Mutating a nanobody against an archaeal DUF211 protein

The target was a DUF211 domain-containing protein from a Thermoproteota archaeon.

Target sequence: MLLGLSSNSKEDSNKKISITRLVFDVVKPHKPDIVELSEAIAKLNGVKRVDIDVKDYDSNIERLRLVTVGDSLDLEIIKKTIKEYGGNVASLDGVSTLGESEEEK

Starting nanobody (VHH): QVQLQESGGGSVQPGGSLTLSCAASGYTEDLLAMGWFRQAPGKENEGVAAIYLVVGGTTYADSVKGRFTISRDNAKDTVYLRMNSLKPEDTAIYYCASSEDGGFWDGRNLYWGQGTQVTVSS

In silico complex, binder last:
């Protein structure tokens, strides 16, 4: 008897779904700067590239388009890192997800 | 909830070095950042350095870049500020601070230590 259905691991059950790109609209104070923020996000597991563009700013804040690219990106840890650096995610503006196949970029 | 204890302050000649430490105790599991502010006589409180506890990144005030280094021990409850090439303008009370909710540099919603004096004079 036994079904040990519960024995499969998470890796095993989902080599299929991988978030590979997330695009955020972020508002943050000027410090820390976008270089420091980009480096912090780039250190996270699965992240391979971070692109940050300043879209608008005033004397107190800047508005960013923040793109992360990688494998199996963890939305919650990326949002936490942004918050750690004083940012507020105003919206999630884009997502790319791979099913099971690896595709070229 | 969180208590911060600074140590390592003192007097030093220009060009000298000091290392400050800050031990956090209490409920430290939710801390996101730790770091240092300073207040010189007659001046506003200003941020000096921060370390971000989830990622390990560091950020510095422009006036101390290249001279000061913030670090933490493996247990994450103690941070250090190594201050090299000290100048008279670095004379201040240095306060350890920590954040649970981000935005360390704006000074909001921080836990604060009691401060330690650093004096740089010939």
């Amino acid at each position: 008897m036994l079904l040990g259905l519960s024995s499969n691991s998470k890796e095993d059950s989902n080599k299929k779904i991988s978030i590979t790109r997330l695009v955020f609209d972020v508002v943050k104070p000027h410090k820390p700067d976008i270089v420091e923020l980009s480096e912090a996000i780039a250190k996270l597991n699965g992240v391979k590239r971070v692109d940050i563009d300043v879209k608008d700013y005033d004397s107190n804040i800047e508005r960013l388009r923040l793109v992360t690219v990688g494998d199996s990106l963890d939305l919650e840890i990326i949002k936490k890192t942004i918050k750690e650096y004083g940012g507020n995610v105003a919206s999630l503006d884009g997502v790319s997800t791979l099913g099971e196949s690896e595709e070229e970029k | 909830q969180v208590q911060l204890q600074e140590s390592g302050g003192g007097s030093v000649q220009p060009g000298g070095s000091l290392t400050l430490s800050c031990a956090a105790s209490g409920y430290t599991e939710d801390l996101l950042a730790m770091g240092w502010f300073r207040q010189a006589p007659g001046k506003e409180n200003e941020g000096v350095a921060a370390i971000y506890l989830v990622v390990g990144g560091t950020t510095y005030a422009d006036s101390v870049k290249g001279r000061f280094t913030i670090s933490r021990d493996n247990a994450k409850d103690t941070v250090y500020l190594r201050m090299n090439s000290l100048k008279p303008e670095d004379t201040a009370i240095y306060y350890c601070a920590s954040s649970e909710d981000g935005g360390f540099w704006d000074g909001r919603n921080l836990y604060w230590g009691q401060g330690t004096q650093v004096t740089v004079s010939s």

The site comprised two helical stretches of the target, one bearing Glu36 and Ala40 and the other running from Ile77 to Tyr85, plus the loop residues Lys31, Pro32 and Gly86. Numbering is sequential along each chain and follows no antibody scheme. All structures and binding outcomes here were computed, and none was measured. In each round, a script made one mutation in the best design so far.

Round 1. D106L replaced the binder's Asp106, a CDR3 residue with no consistent target contact. Checked in silico, it looked like a wash and was not kept. Leu106 rested against target Pro29 and binder Gly102 gained a backbone hydrogen bond to target Gly86, while binder Tyr52 left target Pro32. These gains and losses may have cancelled.

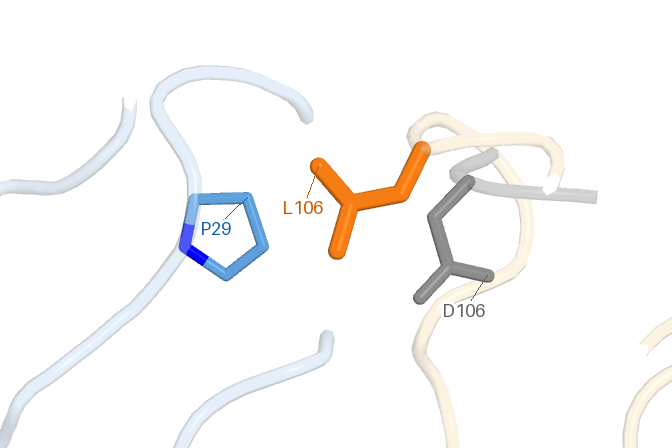
D106L near target Pro29, with the old side chain gray, the new one orange and target residues blue, as in all the close-ups. The close-ups each come from a single predicted structure, whose polar contacts are dashed; a bond that most other predictions lack is treated as absent in the text.

Round 2. V55F enlarged Val55 in CDR2, which sat against target Ala40, Leu44 and Thr81. I'd call it a heavy loser for predicted binding. No reliable bound arrangement emerged, probably because a phenyl ring was too big for this spot between the helices.

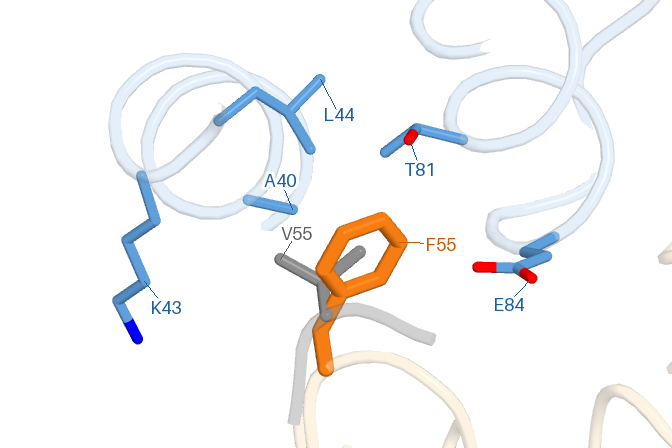
V55F among target Ala40, Lys43, Leu44, Thr81 and Glu84.

Round 3. L53F changed Leu53 in CDR2, which only grazed target Glu84. With it in place, the modelled binder appeared to outbind the start, and it became the best design so far. The Phe53 backbone hydrogen-bonded to Glu84. Binder Leu32 and Val54 also reached target Lys80 and Ile77, respectively, and binder Thr59 gained a hydrogen bond to target Glu36. That suggested a better-seated loop more than any direct grip by the ring.

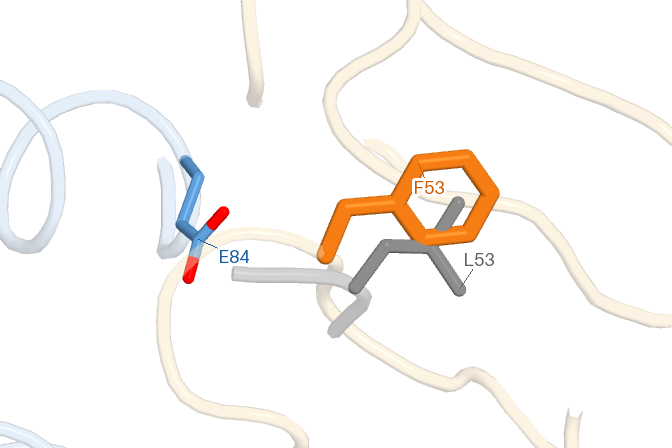
L53F beside target Glu84.

Round 4. F53S shrank the binder's new Phe53, whose backbone bonded to target Glu84. Predicted affinity was about maintained, and Phe53 stayed. Ser53 made the same bond, while binder Val55 picked up target Lys43 and binder Tyr52 lost target Pro32. The ring seemed dispensable, as would suit a contact made through the main chain.

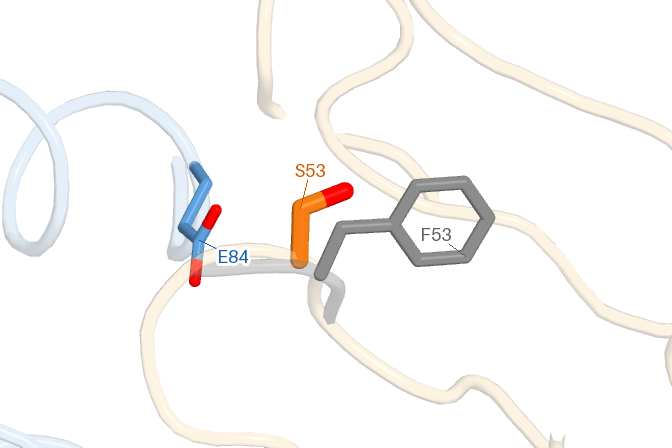
F53S beside target Glu84.

Round 5. G103R put arginine in place of CDR3's Gly103, which brushed target Lys83, Glu84 and Gly86. Compared with the best design so far, it produced looser predicted binding. Arg103 lay against Gly86 and binder Gly102 bonded to that residue's backbone, but binder Thr59 lost its hydrogen bond to target Glu36. Making room for a side chain may have shifted the binder.

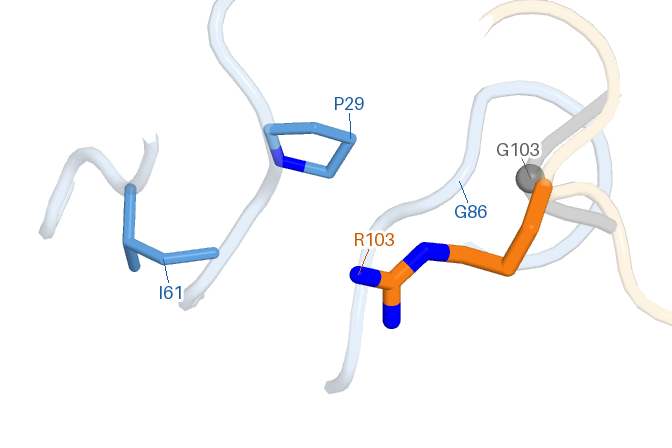
G103R with target Pro29, Ile61 and Gly86.

Round 6. D101G removed the side chain of CDR3's Asp101, which had only marginal contact with target Lys83. Its computed effect on binding was unfavorable. Gly101 stayed just as peripheral, binder Gly102 gained a backbone bond to Lys83, and binder Tyr52 came off target Pro32. Losing a negative charge near a lysine, or making the loop floppier, could have been the cost.

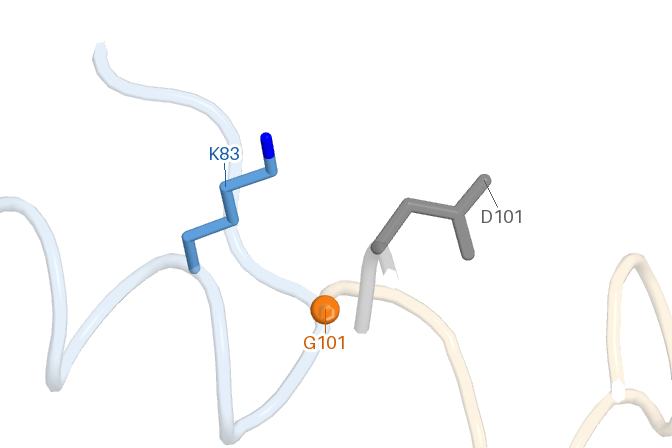
D101G near target Lys83.

Round 7. T58I altered Thr58 in CDR2, at the fringe of target Glu36 and Tyr85. In silico, it looked like a wash and was left behind. Ile58 engaged the target no further, so its extra hydrophobic surface probably went unused. A new backbone bond between binder Gly103 and target Lys83 brought no evident benefit.

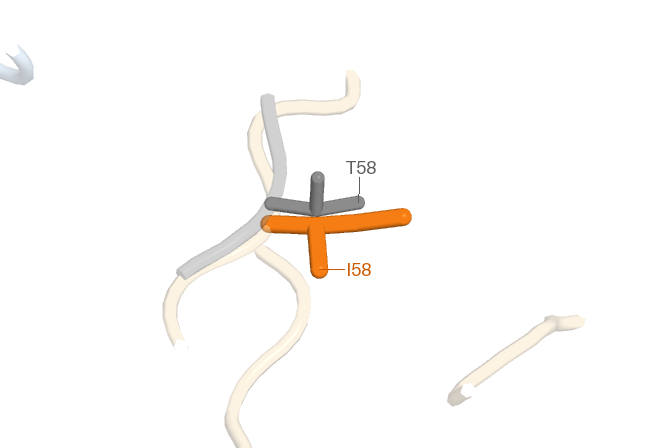
T58I, with no target residue near enough to be drawn.

Round 8. F53K swapped lysine for the binder's Phe53, a backbone partner of target Glu84. On the prediction, I'd call it a loser. The backbone bond survived, but lysine formed no salt bridge with Glu84, and binder Thr59 lost its bond to target Glu36. Since both phenylalanine and serine were tolerated, a positive charge near target Lys80 and Lys83 was one possible culprit.

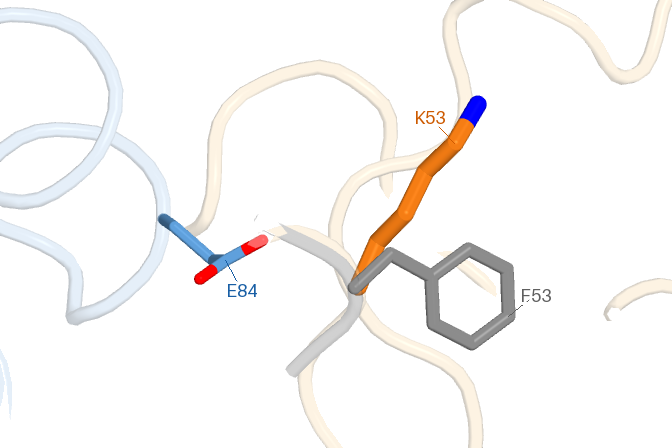
F53K beside target Glu84.

Round 9. T59M replaced CDR2's Thr59, which touched target Pro32 and Glu36 and hydrogen-bonded to the latter. With methionine in place, the modelled binder appeared to fall far short of the best design so far. It could not be placed on the target with confidence. Methionine is longer and has no hydroxyl, and either difference could have mattered.

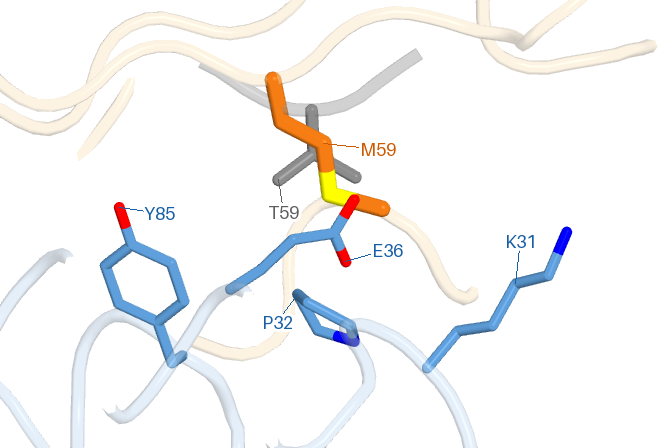
T59M with target Lys31, Pro32, Glu36 and Tyr85.

Round 10. G103L put leucine at the binder's Gly103, in light contact with target Lys83, Glu84 and Gly86. Predicted affinity worsened. Leu103 did meet target Pro29 and Gly86, and binder Gly102 gained a backbone bond to Gly86. With a neutral and a charged replacement both losing despite new contacts, glycine's small size or backbone freedom seemed to be what counted.

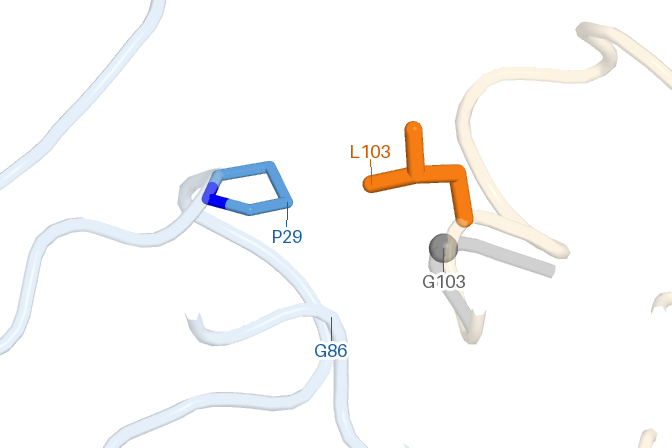
G103L with target Pro29 and Gly86.

Round 11. Y52K replaced CDR2's Tyr52, which lay against target Pro32, Glu84 and Tyr85. Relative to the best design so far, it produced far looser predicted binding, with no convincing docked structure. A thin, charged chain probably could not replace a broad ring against proline and tyrosine, even with a glutamate nearby.

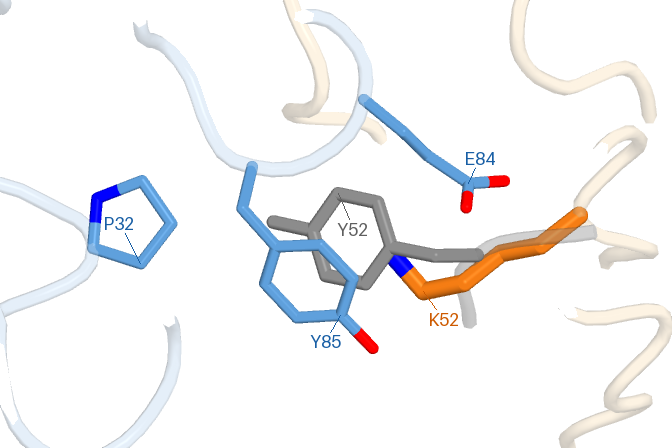
Y52K with target Pro32, Glu84 and Tyr85.

Round 12. G103K introduced lysine at the binder's Gly103, which skimmed target Lys83, Glu84 and Gly86. The computed effect was strongly unfavorable, and the binding geometry was left uncertain. This fitted a preference for glycine, though the contacts did not explain why lysine fared worse than arginine.

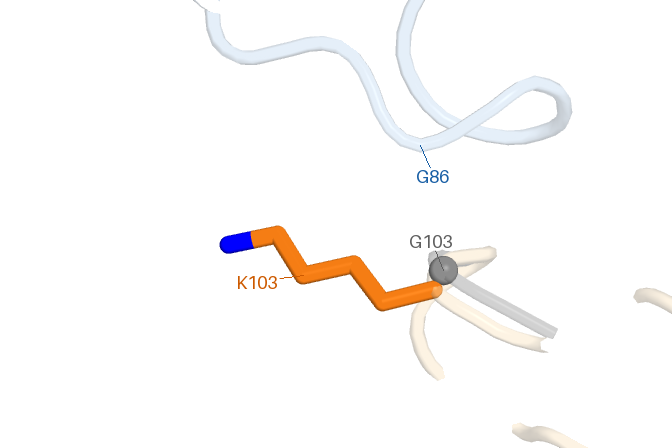
G103K near target Gly86.

Round 13. G102S added a small side chain to CDR3's Gly102, also in glancing contact with target Lys83, Glu84 and Gly86. Checked in silico, it looked like a major downgrade and gave no dependable complex. The loop may have needed a turn or a close approach that only glycine allowed.

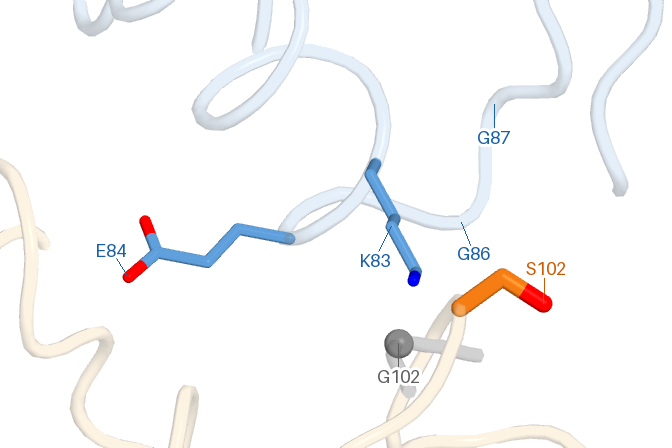
G102S with target Lys83, Glu84, Gly86 and Gly87.

Round 14. L32H changed Leu32 in CDR1, which leaned on target Lys80, Lys83 and Glu84. I'd call it neutral for predicted binding, and Leu32 stayed. His32 kept Lys80 and Glu84, while Lys83 instead made a backbone bond with binder Gly103, and binder Val55 lost a contact with target Tyr85. This charged patch apparently accepted a polar ring about as well as leucine.

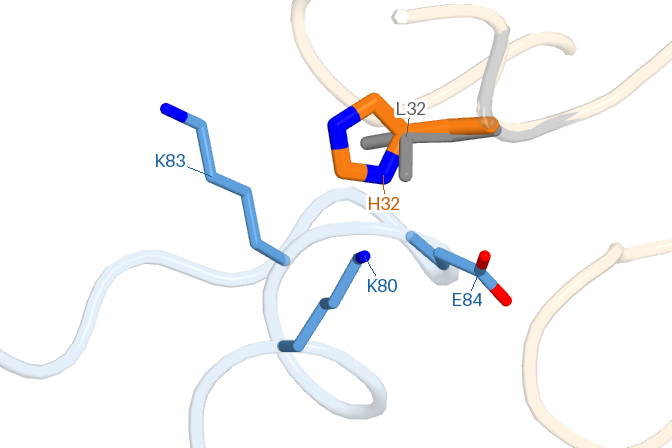
L32H with target Lys80, Lys83 and Glu84.

Round 15. V55S put serine at the binder's Val55, by then nestled against target Ala40, Leu44 and Tyr85. With it in place, the modelled binder appeared to outbind the best design so far by a wide margin, and it was carried forward. Ser55 hydrogen-bonded to target Glu84 through both backbone and side chain. Binder Leu32, Tyr52 and Val54 gave up target Lys80, Pro32 and Ile77, respectively. Taken with the phenylalanine result, this suggested a tight spot where a small hydrogen-bond donor was worth more than hydrophobic packing.

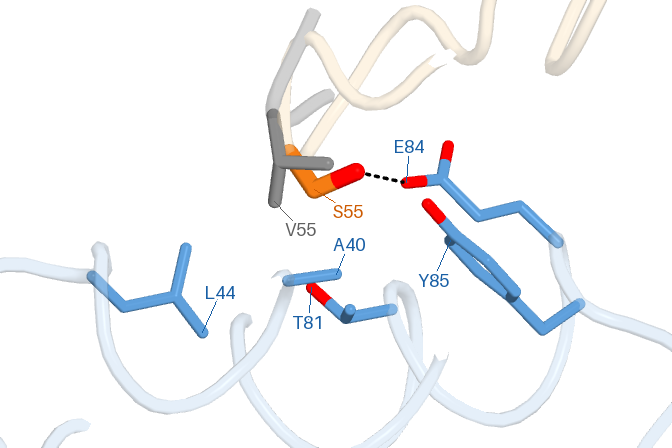
V55S among target Ala40, Leu44, Thr81, Glu84 and Tyr85.

Round 16. A33V enlarged Ala33 in CDR1, which had no lasting contact with the target. Predicted affinity improved, and the mutation was kept. Val33 reached target Glu84, and binder Trp105 settled against target Pro32. The added methyl groups probably filled a gap beside the glutamate.

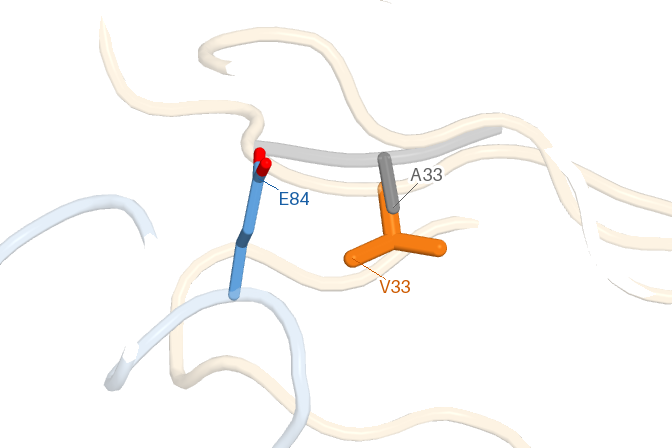
A33V beside target Glu84.

The best design overall was A33V/L53F/V55S. It was predicted to bind far better than the start, with a confidently modelled interface.

Final sequence: QVQLQESGGGSVQPGGSLTLSCAASGYTEDLLVMGWFRQAPGKENEGVAAIYFVSGGTTYADSVKGRFTISRDNAKDTVYLRMNSLKPEDTAIYYCASSEDGGFWDGRNLYWGQGTQVTVSS

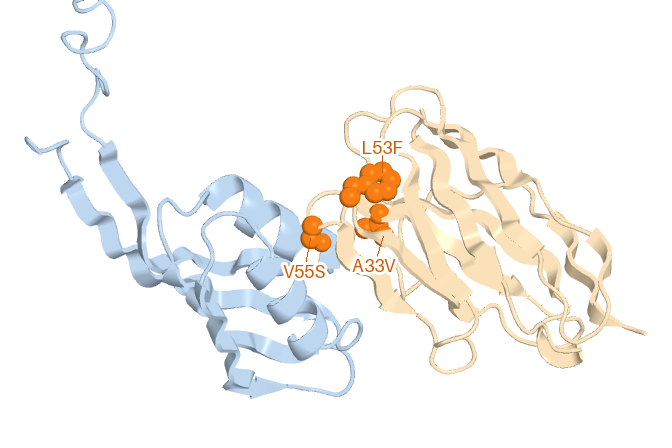
The whole final complex, with the target pale blue, the binder pale orange and the A33V/L53F/V55S side chains as orange spheres.

Above all, the predictions favored a binder that surrounded target Glu84. The backbone of binder residues 53 to 55 hydrogen-bonded to it, a small hydroxyl side chain at 55 added to that grip, and Leu32, Val33 and Tyr52 packed around it. Binder position 33 preferred valine to alanine, 32 accepted leucine or histidine, and 53 did better with phenylalanine or serine than with leucine or lysine.

They also favored keeping the binder's aromatic Tyr52 against target Tyr85, its compact Thr59 against target Pro32, and Asp101, Gly102 and Gly103 in CDR3. In the final model, Gly103 bonded to the backbone of target Glu84, while Thr59 no longer bonded to target Glu36, so that bond seemed optional. Binder Trp105 covered target Lys31 and Pro32, but was never varied.

The changes to avoid in the binder, going by the predictions, were bulk at 55 or 59, side chains at 102 or 103, glycine at 101, and lysine at 52 or 53, however inviting a salt bridge to target Glu84 might look.